# Substitutions in a minibinder against an IS200-like transposase domain

The target was a transposase IS200-like domain-containing protein from the Bacteroidota/Chlorobiota group, or possibly one domain of it: MEFTSHELYHVYNRGNNQQPIFYERENYLFFIKKMRRHLTNCSEVLAYCLMPNHFHWLLFVNDTEDSNSRHPLNQKIGTLFSSYTQSINKRYDRTGSLFQQKTKSIHIDSKKQAITTFFYIHQNPIRAQLVGEMADWPYSSVPDYMGKRRGTLVNKECAYSLLDLDSDSVTNKSKKDLDF

The starting design was a minibinder of 74 residues: MSKNYTDASKESVEKFIEENKEAVEKFAKEYKDPIKTNSIALVGMFASDYLNQKLGVDLSSDFAKELIEIIKAS

Backbone model:
């Protein structure tokens, strides 16, 4: 994957053979800790949703000052996955890869598509019938946008600015199913 | 054991659609507006996510894009 500074990307990966990436609450929280460690040095997390066997991120890519022309985010994502996988393998006595080889990354090239992606990511637990309301899924950014949690992984100010949204608009749309 | 679909030839994708007609038609109906208003790449990811959830299948990015092209042409 290649990432361009000052651009938005929808990043997605899935467990091999429909296997869970996350077995229990502590796994989700551990992955969120890995996201903070590996992603926030060179990107802003605008939205995320961790599902039992896959995840979705909306990322804004920050400037880089290293001497390498390739943006470091791709390598940091790879390190995140290998570090998480090693820990899960050790804890649950498994071997082999946990994630599919090819992480999907979609360049978001319009504000309209960014807004669509933002709400799509947050709607995943409703569409999967895991919860009745988006904020009831603790492993997404929805509770932070709704003021029900004070997590710092998402940069809400950056999201409001880049998507031209305000907190009332996000709060109202996050309480409702969005029709397609 | 999930099936992987990586051959994005029109022939292969049309075979998939015929074999999974109900799920594909339901996706096309439910996502009618996003299909019209978003990039093929983005809607292809929506289709991949939807069909993985409903059928347990894994679509490559190219397979999903061709699927969307066929849906839009119909």
């Amino acid at each position: 994957m290649e990432f361009t500074s000052h651009e938005l990307y929808h990043v997605y990966n899935r467990g091999n053979n429909q296997q869970p990436i996350f077995y229990e609450r502590e796994n989700y929280l551990f992955f969120i800790k890995k996201m903070r460690r590996h992603l926030t040095n060179c990107s802003e997390v605008l939205a995320y949703c961790l599902m039992p066997n896959h995840f979705h991120w909306l990322l804004f890519v920050n400037d880089t000052e290293d001497s390498n022309s390739r943006h470091p985010l791709n390598q940091k994502i790879g390190t995140l996955f290998s570090s998480y996988t090693q820990s899960i393998n050790k804890r649950y006595d498994r071997t082999g890869s946990l994630f599919q080889q090819k992480t999907k990354s979609i360049h978001i090239d319009s504000k309209k598509q960014a807004i669509t992606t933002f709400f799509y990511i947050h709607q995943n637990p409703i569409r999967a019938q895991l919860v009745g309301e988006m904020a009831d899924w603790p492993y997404s950014s929805v509770p932070d946008y709704m003021g029900k949690r004070r997590g710092t992984l998402v940069n809400k100010e950056c999201a409001y600015s880049l998507l031209d949204l305000d907190s009332d608009s996000v709060t109202n749309k996050s309480k409702k199913d969005l029709d397609f | 054991m999930s099936k992987n679909y990586t051959d994005a030839s029109k022939e292969s994708v049309e075979k998939f659609i015929e074999e999974n007609k109900e799920a594909v038609e339901k996706f096309a109906k439910e996502y009618k507006d996003p299909i019209k208003t978003n990039s093929i790449a983005l809607v292809g990811m929506f289709a991949s996510d939807y069909l993985n959830q409903k059928l347990g299948v894994d679509l490559s990015s190219d397979f999903a894009k061709e699927l969307i092209e066929i849906i839009k042409a119909s």

The site combined target strands, carrying H10, Y12, R14, H54, H56, K104 and I106, with a helical stretch carrying K112, Q113, T116, Y120 and R127. Target loops added residues such as Q18, Q100 and F180. The binder met this surface mainly through its second helix, supported by its first helix, its second strand and the connecting loops. All structures and binding effects described here were computed, and none was measured in a laboratory.

Each step made one substitution in the baseline, meaning the best design up to that point.

## Step 1: V57->Q

V57, on the binder's second strand, only grazed target Q18. With glutamine there, predicted affinity was about the same, and the baseline was kept.

The new side chain made equally little contact with Q18. Elsewhere, binder D49 gained packing against target Y120, while some contacts with target K104 and I106 disappeared. The side chain at 57 seemed to contribute little in either form.

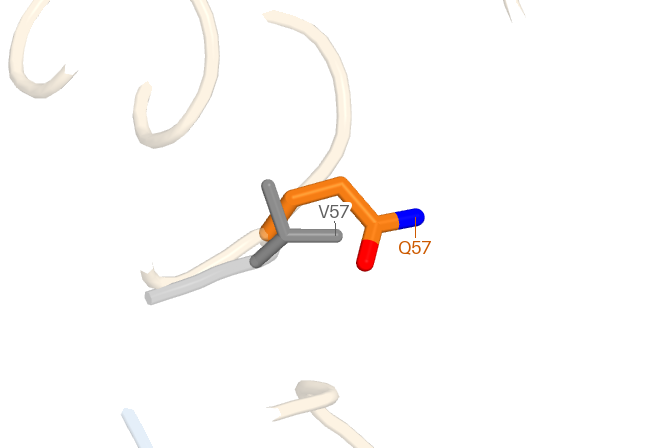
V57->Q, with the old side chain gray and the new one orange; target residues, blue in these close-ups, were too distant to be drawn here. Only one of the repeated predictions is pictured each time, with dashes for its possible hydrogen bonds; some don't hold up in repeat predictions, and the text doesn't count them.

## Step 2: E30->R

This substitution reversed the charge of E30, a residue in the binder's first helix with no lasting target contact. The variant scored below the baseline and was dropped.

It could not be placed reliably on the target, so its contacts offered no explanation. One possibility is repulsion between the new arginine and nearby target R127.

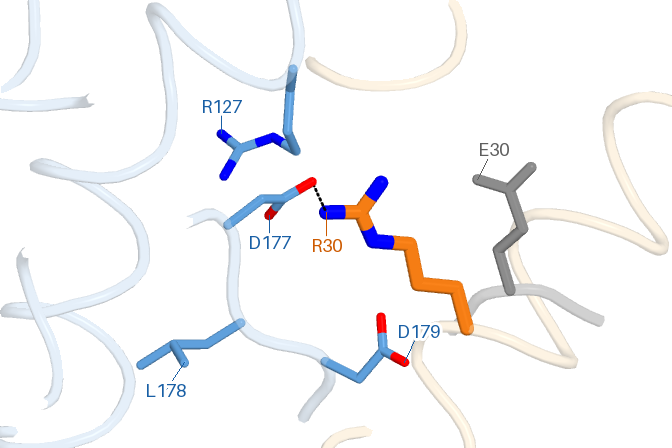
E30->R, shown with target R127, D177, L178 and D179.

## Step 3: Y31->F

Y31, also in the binder's first helix, rested against target Y120. Phenylalanine kept its ring but removed its hydroxyl. The modelled interface improved, and this variant became the baseline.

F31 packed against target Y120, R127 and F180. Binder E30 also gained a salt bridge to R127, and binder N38 a hydrogen bond to target T116. A plain ring probably suited this largely aromatic patch because burying a hydroxyl is costly unless it finds a partner.

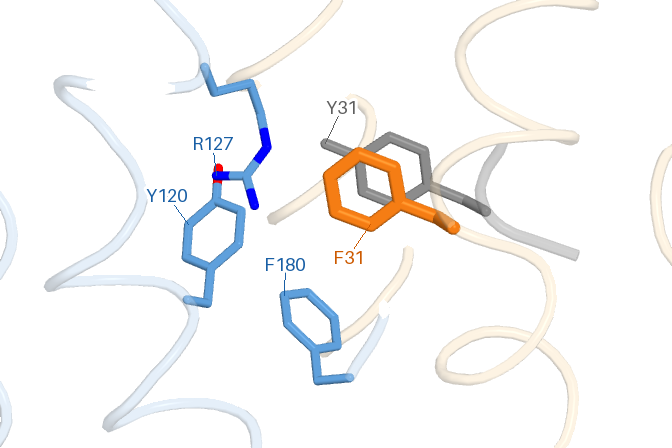
Y31->F beside target Y120, R127 and F180.

## Step 4: S48->D

In the binder's second helix, S48 formed a hydrogen bond with target K104. Aspartate made the design more likely to bind, by the model, and was carried forward with F31.

D48 formed salt bridges with target R14 and K104 and a hydrogen bond with target Y12. Binder S2 and Q53 also picked up contacts, although binder E30 lost its salt bridge and binder D49 its bond to target H54. The likely benefit was a negative charge placed between positive side chains.

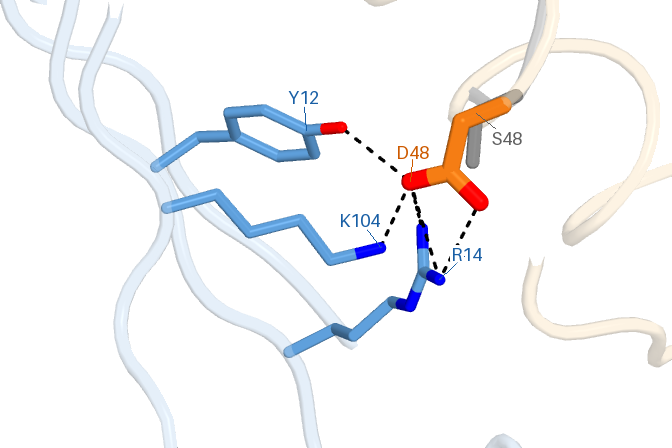
S48->D with target Y12, R14 and K104.

## Step 5: G56->Y

G56 lay in the loop after the binder's second helix, in this baseline just brushing target Q18. Predicted affinity was far lower with tyrosine, so glycine stayed.

The model found no dependable arrangement for the complex. Glycine takes little room and allows backbone angles that strain other residues, so tyrosine may have crowded the target or distorted the loop.

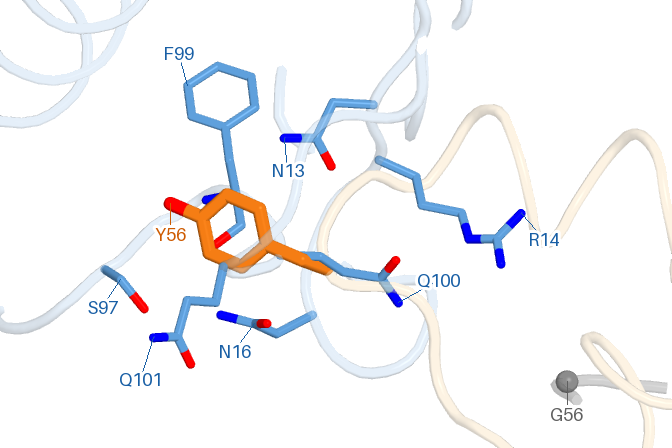
G56->Y laid onto the earlier design's pose, with target residues including R14, N16, F99 and Q100.

## Step 6: D49->P

D49, in the binder's second helix, hydrogen-bonded to target H56 and Y120 and also packed against H56. With proline, the modelled interface deteriorated sharply, and the variant was set aside.

P49 leaned on target Y12 and H54 without replacing those bonds, and binder N38 and S39 lost their hydrogen bonds to the target too. Proline lacks the backbone NH that a helix relies on, so it probably disturbed the helix as well as removing a useful polar group.

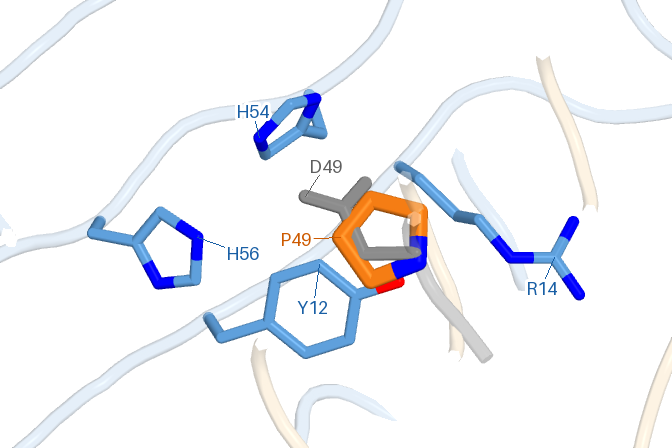
D49->P, with the old binder laid onto the new pose, near target Y12, R14, H54 and H56.

## Step 7: I68->V

I68, in the binder's third helix, had no persistent contact with the target. Shortening it to valine gave a design that scored about level with the baseline and was not adopted.

V68 likewise stayed clear of the target. A conservative change away from the interface was apparently tolerated.

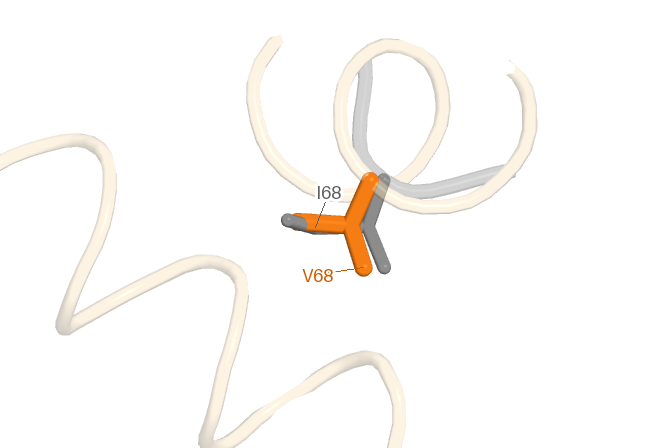
I68->V, with no target residue close enough to be drawn.

## Step 8: N38->L

N38, in the loop before the binder's second helix, both packed against and hydrogen-bonded to target T116. Leucine made the design much less likely to bind, by the model, and asparagine was retained.

No trustworthy bound structure emerged. Leucine is roughly the size of asparagine, but its side chain cannot form hydrogen bonds. The amide may have been needed to engage T116, to shape the binder's loop, or both.

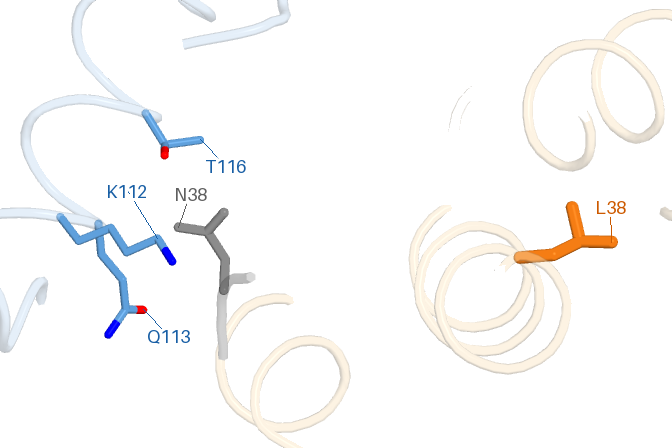
N38->L laid onto the earlier design's pose, beside target K112, Q113 and T116.

## Step 9: Q53->Y

Q53, late in the binder's second helix, hydrogen-bonded to target N53 and lay against target H54. Tyrosine lowered predicted affinity, leaving the baseline unchanged.

Y53 touched target A128 instead. That nonpolar contact seemingly did not repay the loss of the glutamine's interactions, even with binder E30 again pairing with target R127.

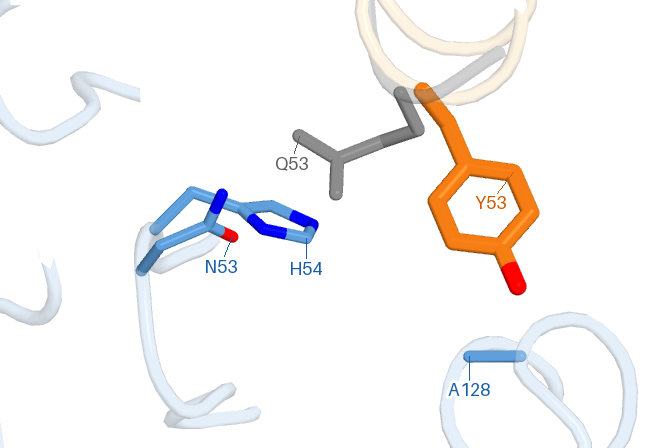
Q53->Y with target N53, H54 and A128.

## Step 10: M1->Y

The binder's first residue, M1, made only glancing contact with target N17. By the model, the tyrosine variant was about as likely to bind, and the baseline stood.

Y1 also just skimmed N17, and the salt bridge from binder E30 to target R127 appeared without evident benefit. Chain ends are often mobile, which may explain why the ring added nothing.

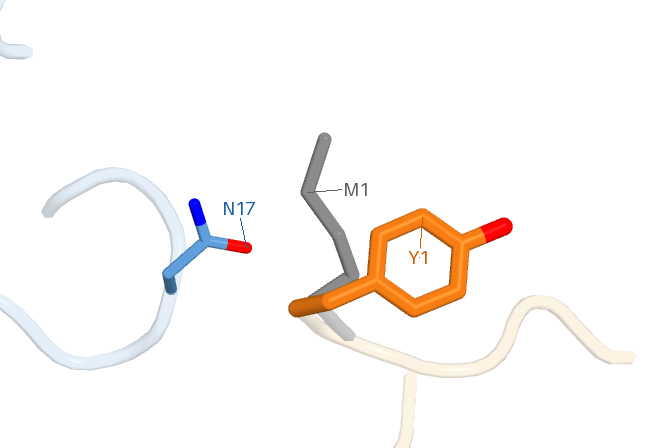
M1->Y near target N17.

## Step 11: D48->W

Binder D48 held salt bridges to target R14 and K104 and a hydrogen bond to target Y12. With tryptophan in its place, the design scored far below the baseline and was discarded.

W48 packed against Y12 and R14 but made none of those polar links. Binder S2 and Q53 also lost their hydrogen bonds, while binder D49 paired with R14. A large ring appeared to be a poor replacement for charge here.

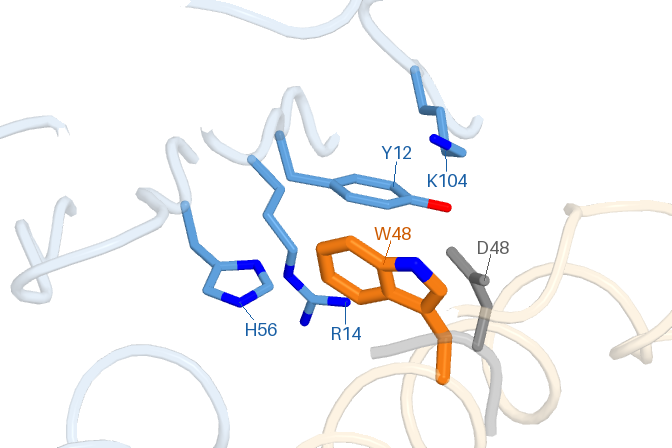
D48->W among target Y12, R14, H56 and K104.

## Step 12: D48->A

Alanine cut the same binder residue back to a methyl group, removing the carboxylate that engaged target Y12, R14 and K104. The modelled interface deteriorated, and D48 remained.

A48 had no stable target contact, and binder S2, Q53 and D58 lost hydrogen bonds. Because alanine added no bulk, the result suggested that the carboxylate itself was valuable.

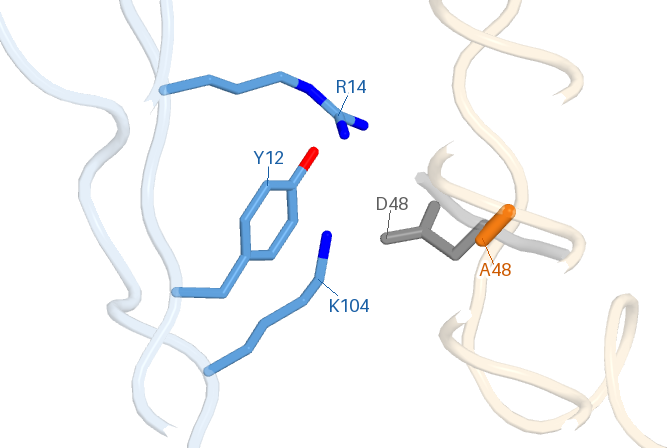
D48->A, shown with target Y12, R14 and K104.

## Step 13: F31->T

In the baseline, binder F31 sat against target Y120 and R127. Predicted affinity was lower with the smaller, polar threonine, which was not kept.

T31 made no sustained contact with the target. Since tyrosine and phenylalanine had both reached Y120, this position seemed to reward a ring, preferably one without a hydroxyl.

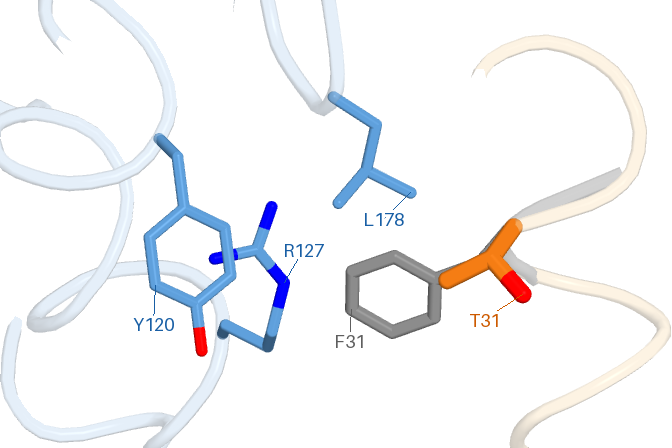
F31->T beside target Y120, R127 and L178.

## Step 14: D48->N

Asparagine preserved the approximate shape of binder D48 but removed the charge it presented to target Y12, R14 and K104. By the model, this design was far less likely to bind, so the baseline held.

N48 only brushed R14 and K104, and binder S2, N38 and Q53 lost hydrogen bonds. Taken with serine, tryptophan and alanine, this pointed to negative charge as aspartate's advantage. The contacts did not clearly explain why asparagine fared worse than alanine.

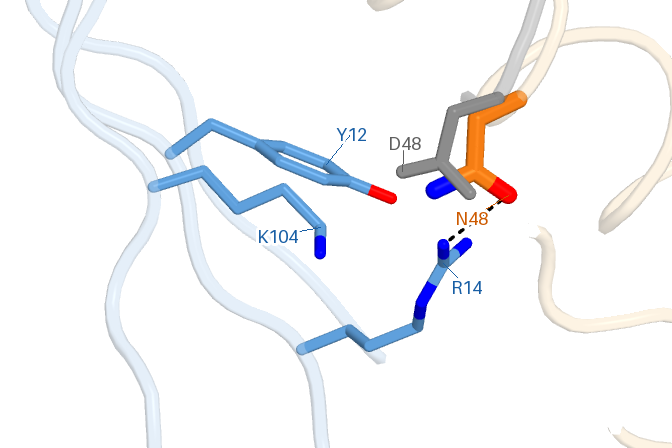
D48->N near target Y12, R14 and K104.

## Step 15: M45->G

M45, in the binder's second helix, packed against target H10, Y12, S105 and I106. Glycine removed the side chain entirely. This variant scored above the baseline and replaced it.

The backbone of G45 hydrogen-bonded to target Y12, while binder L42 gained packing on target I106 and binder F46 on target H10. Glycine usually destabilizes a helix, but here the freed space may have let the helix settle closer, with neighbours taking over part of the methionine's packing.

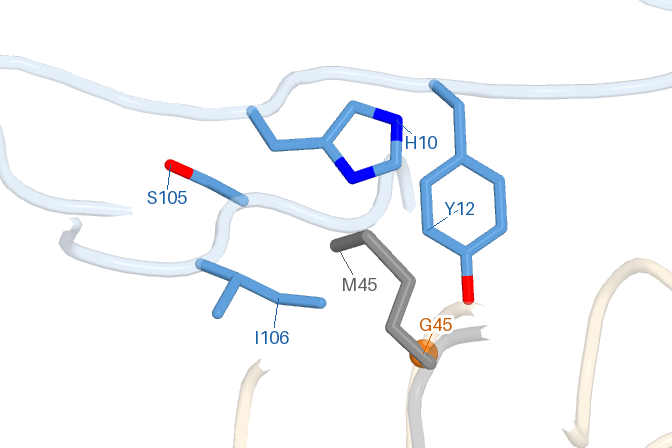
M45->G with target H10, Y12, S105 and I106.

## The final design: Y31->F + S48->D + M45->G

The best design in the series had this sequence: MSKNYTDASKESVEKFIEENKEAVEKFAKEFKDPIKTNSIALVGGFADDYLNQKLGVDLSSDFAKELIEIIKAS

Its predicted affinity was far higher than that of the starting design, and its interface was modelled with confidence.

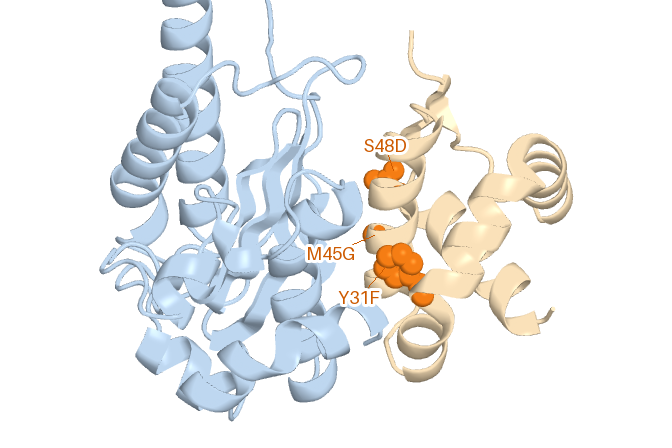
The whole final complex, with the target pale blue, the binder pale orange and Y31->F + S48->D + M45->G marked by orange spheres.

## What this target wants from a binder

The predictions favored a second helix with aspartate at binder position 48, facing target Y12, R14 and K104, and glycine at 45, flanked by hydrophobic L42 and F46. In the first helix, they favored phenylalanine at 31, against target Y120, R127 and F180.

They also favored keeping the polar side chains of binder N38, D49 and Q53, which bonded respectively to target T116, to H56 and Y120, and to N53. On the binder's second strand, D58 engaged target R14 and Q100, and L59 made a backbone hydrogen bond with target K104, although neither position was varied.

The changes to avoid in the binder, by the model, were neutral residues at 48, proline at 49, leucine at 38, tyrosine at 53 or 56, threonine at 31 and arginine at 30. The substitutions tried at the peripheral positions 1, 57 and 68 made little predicted difference.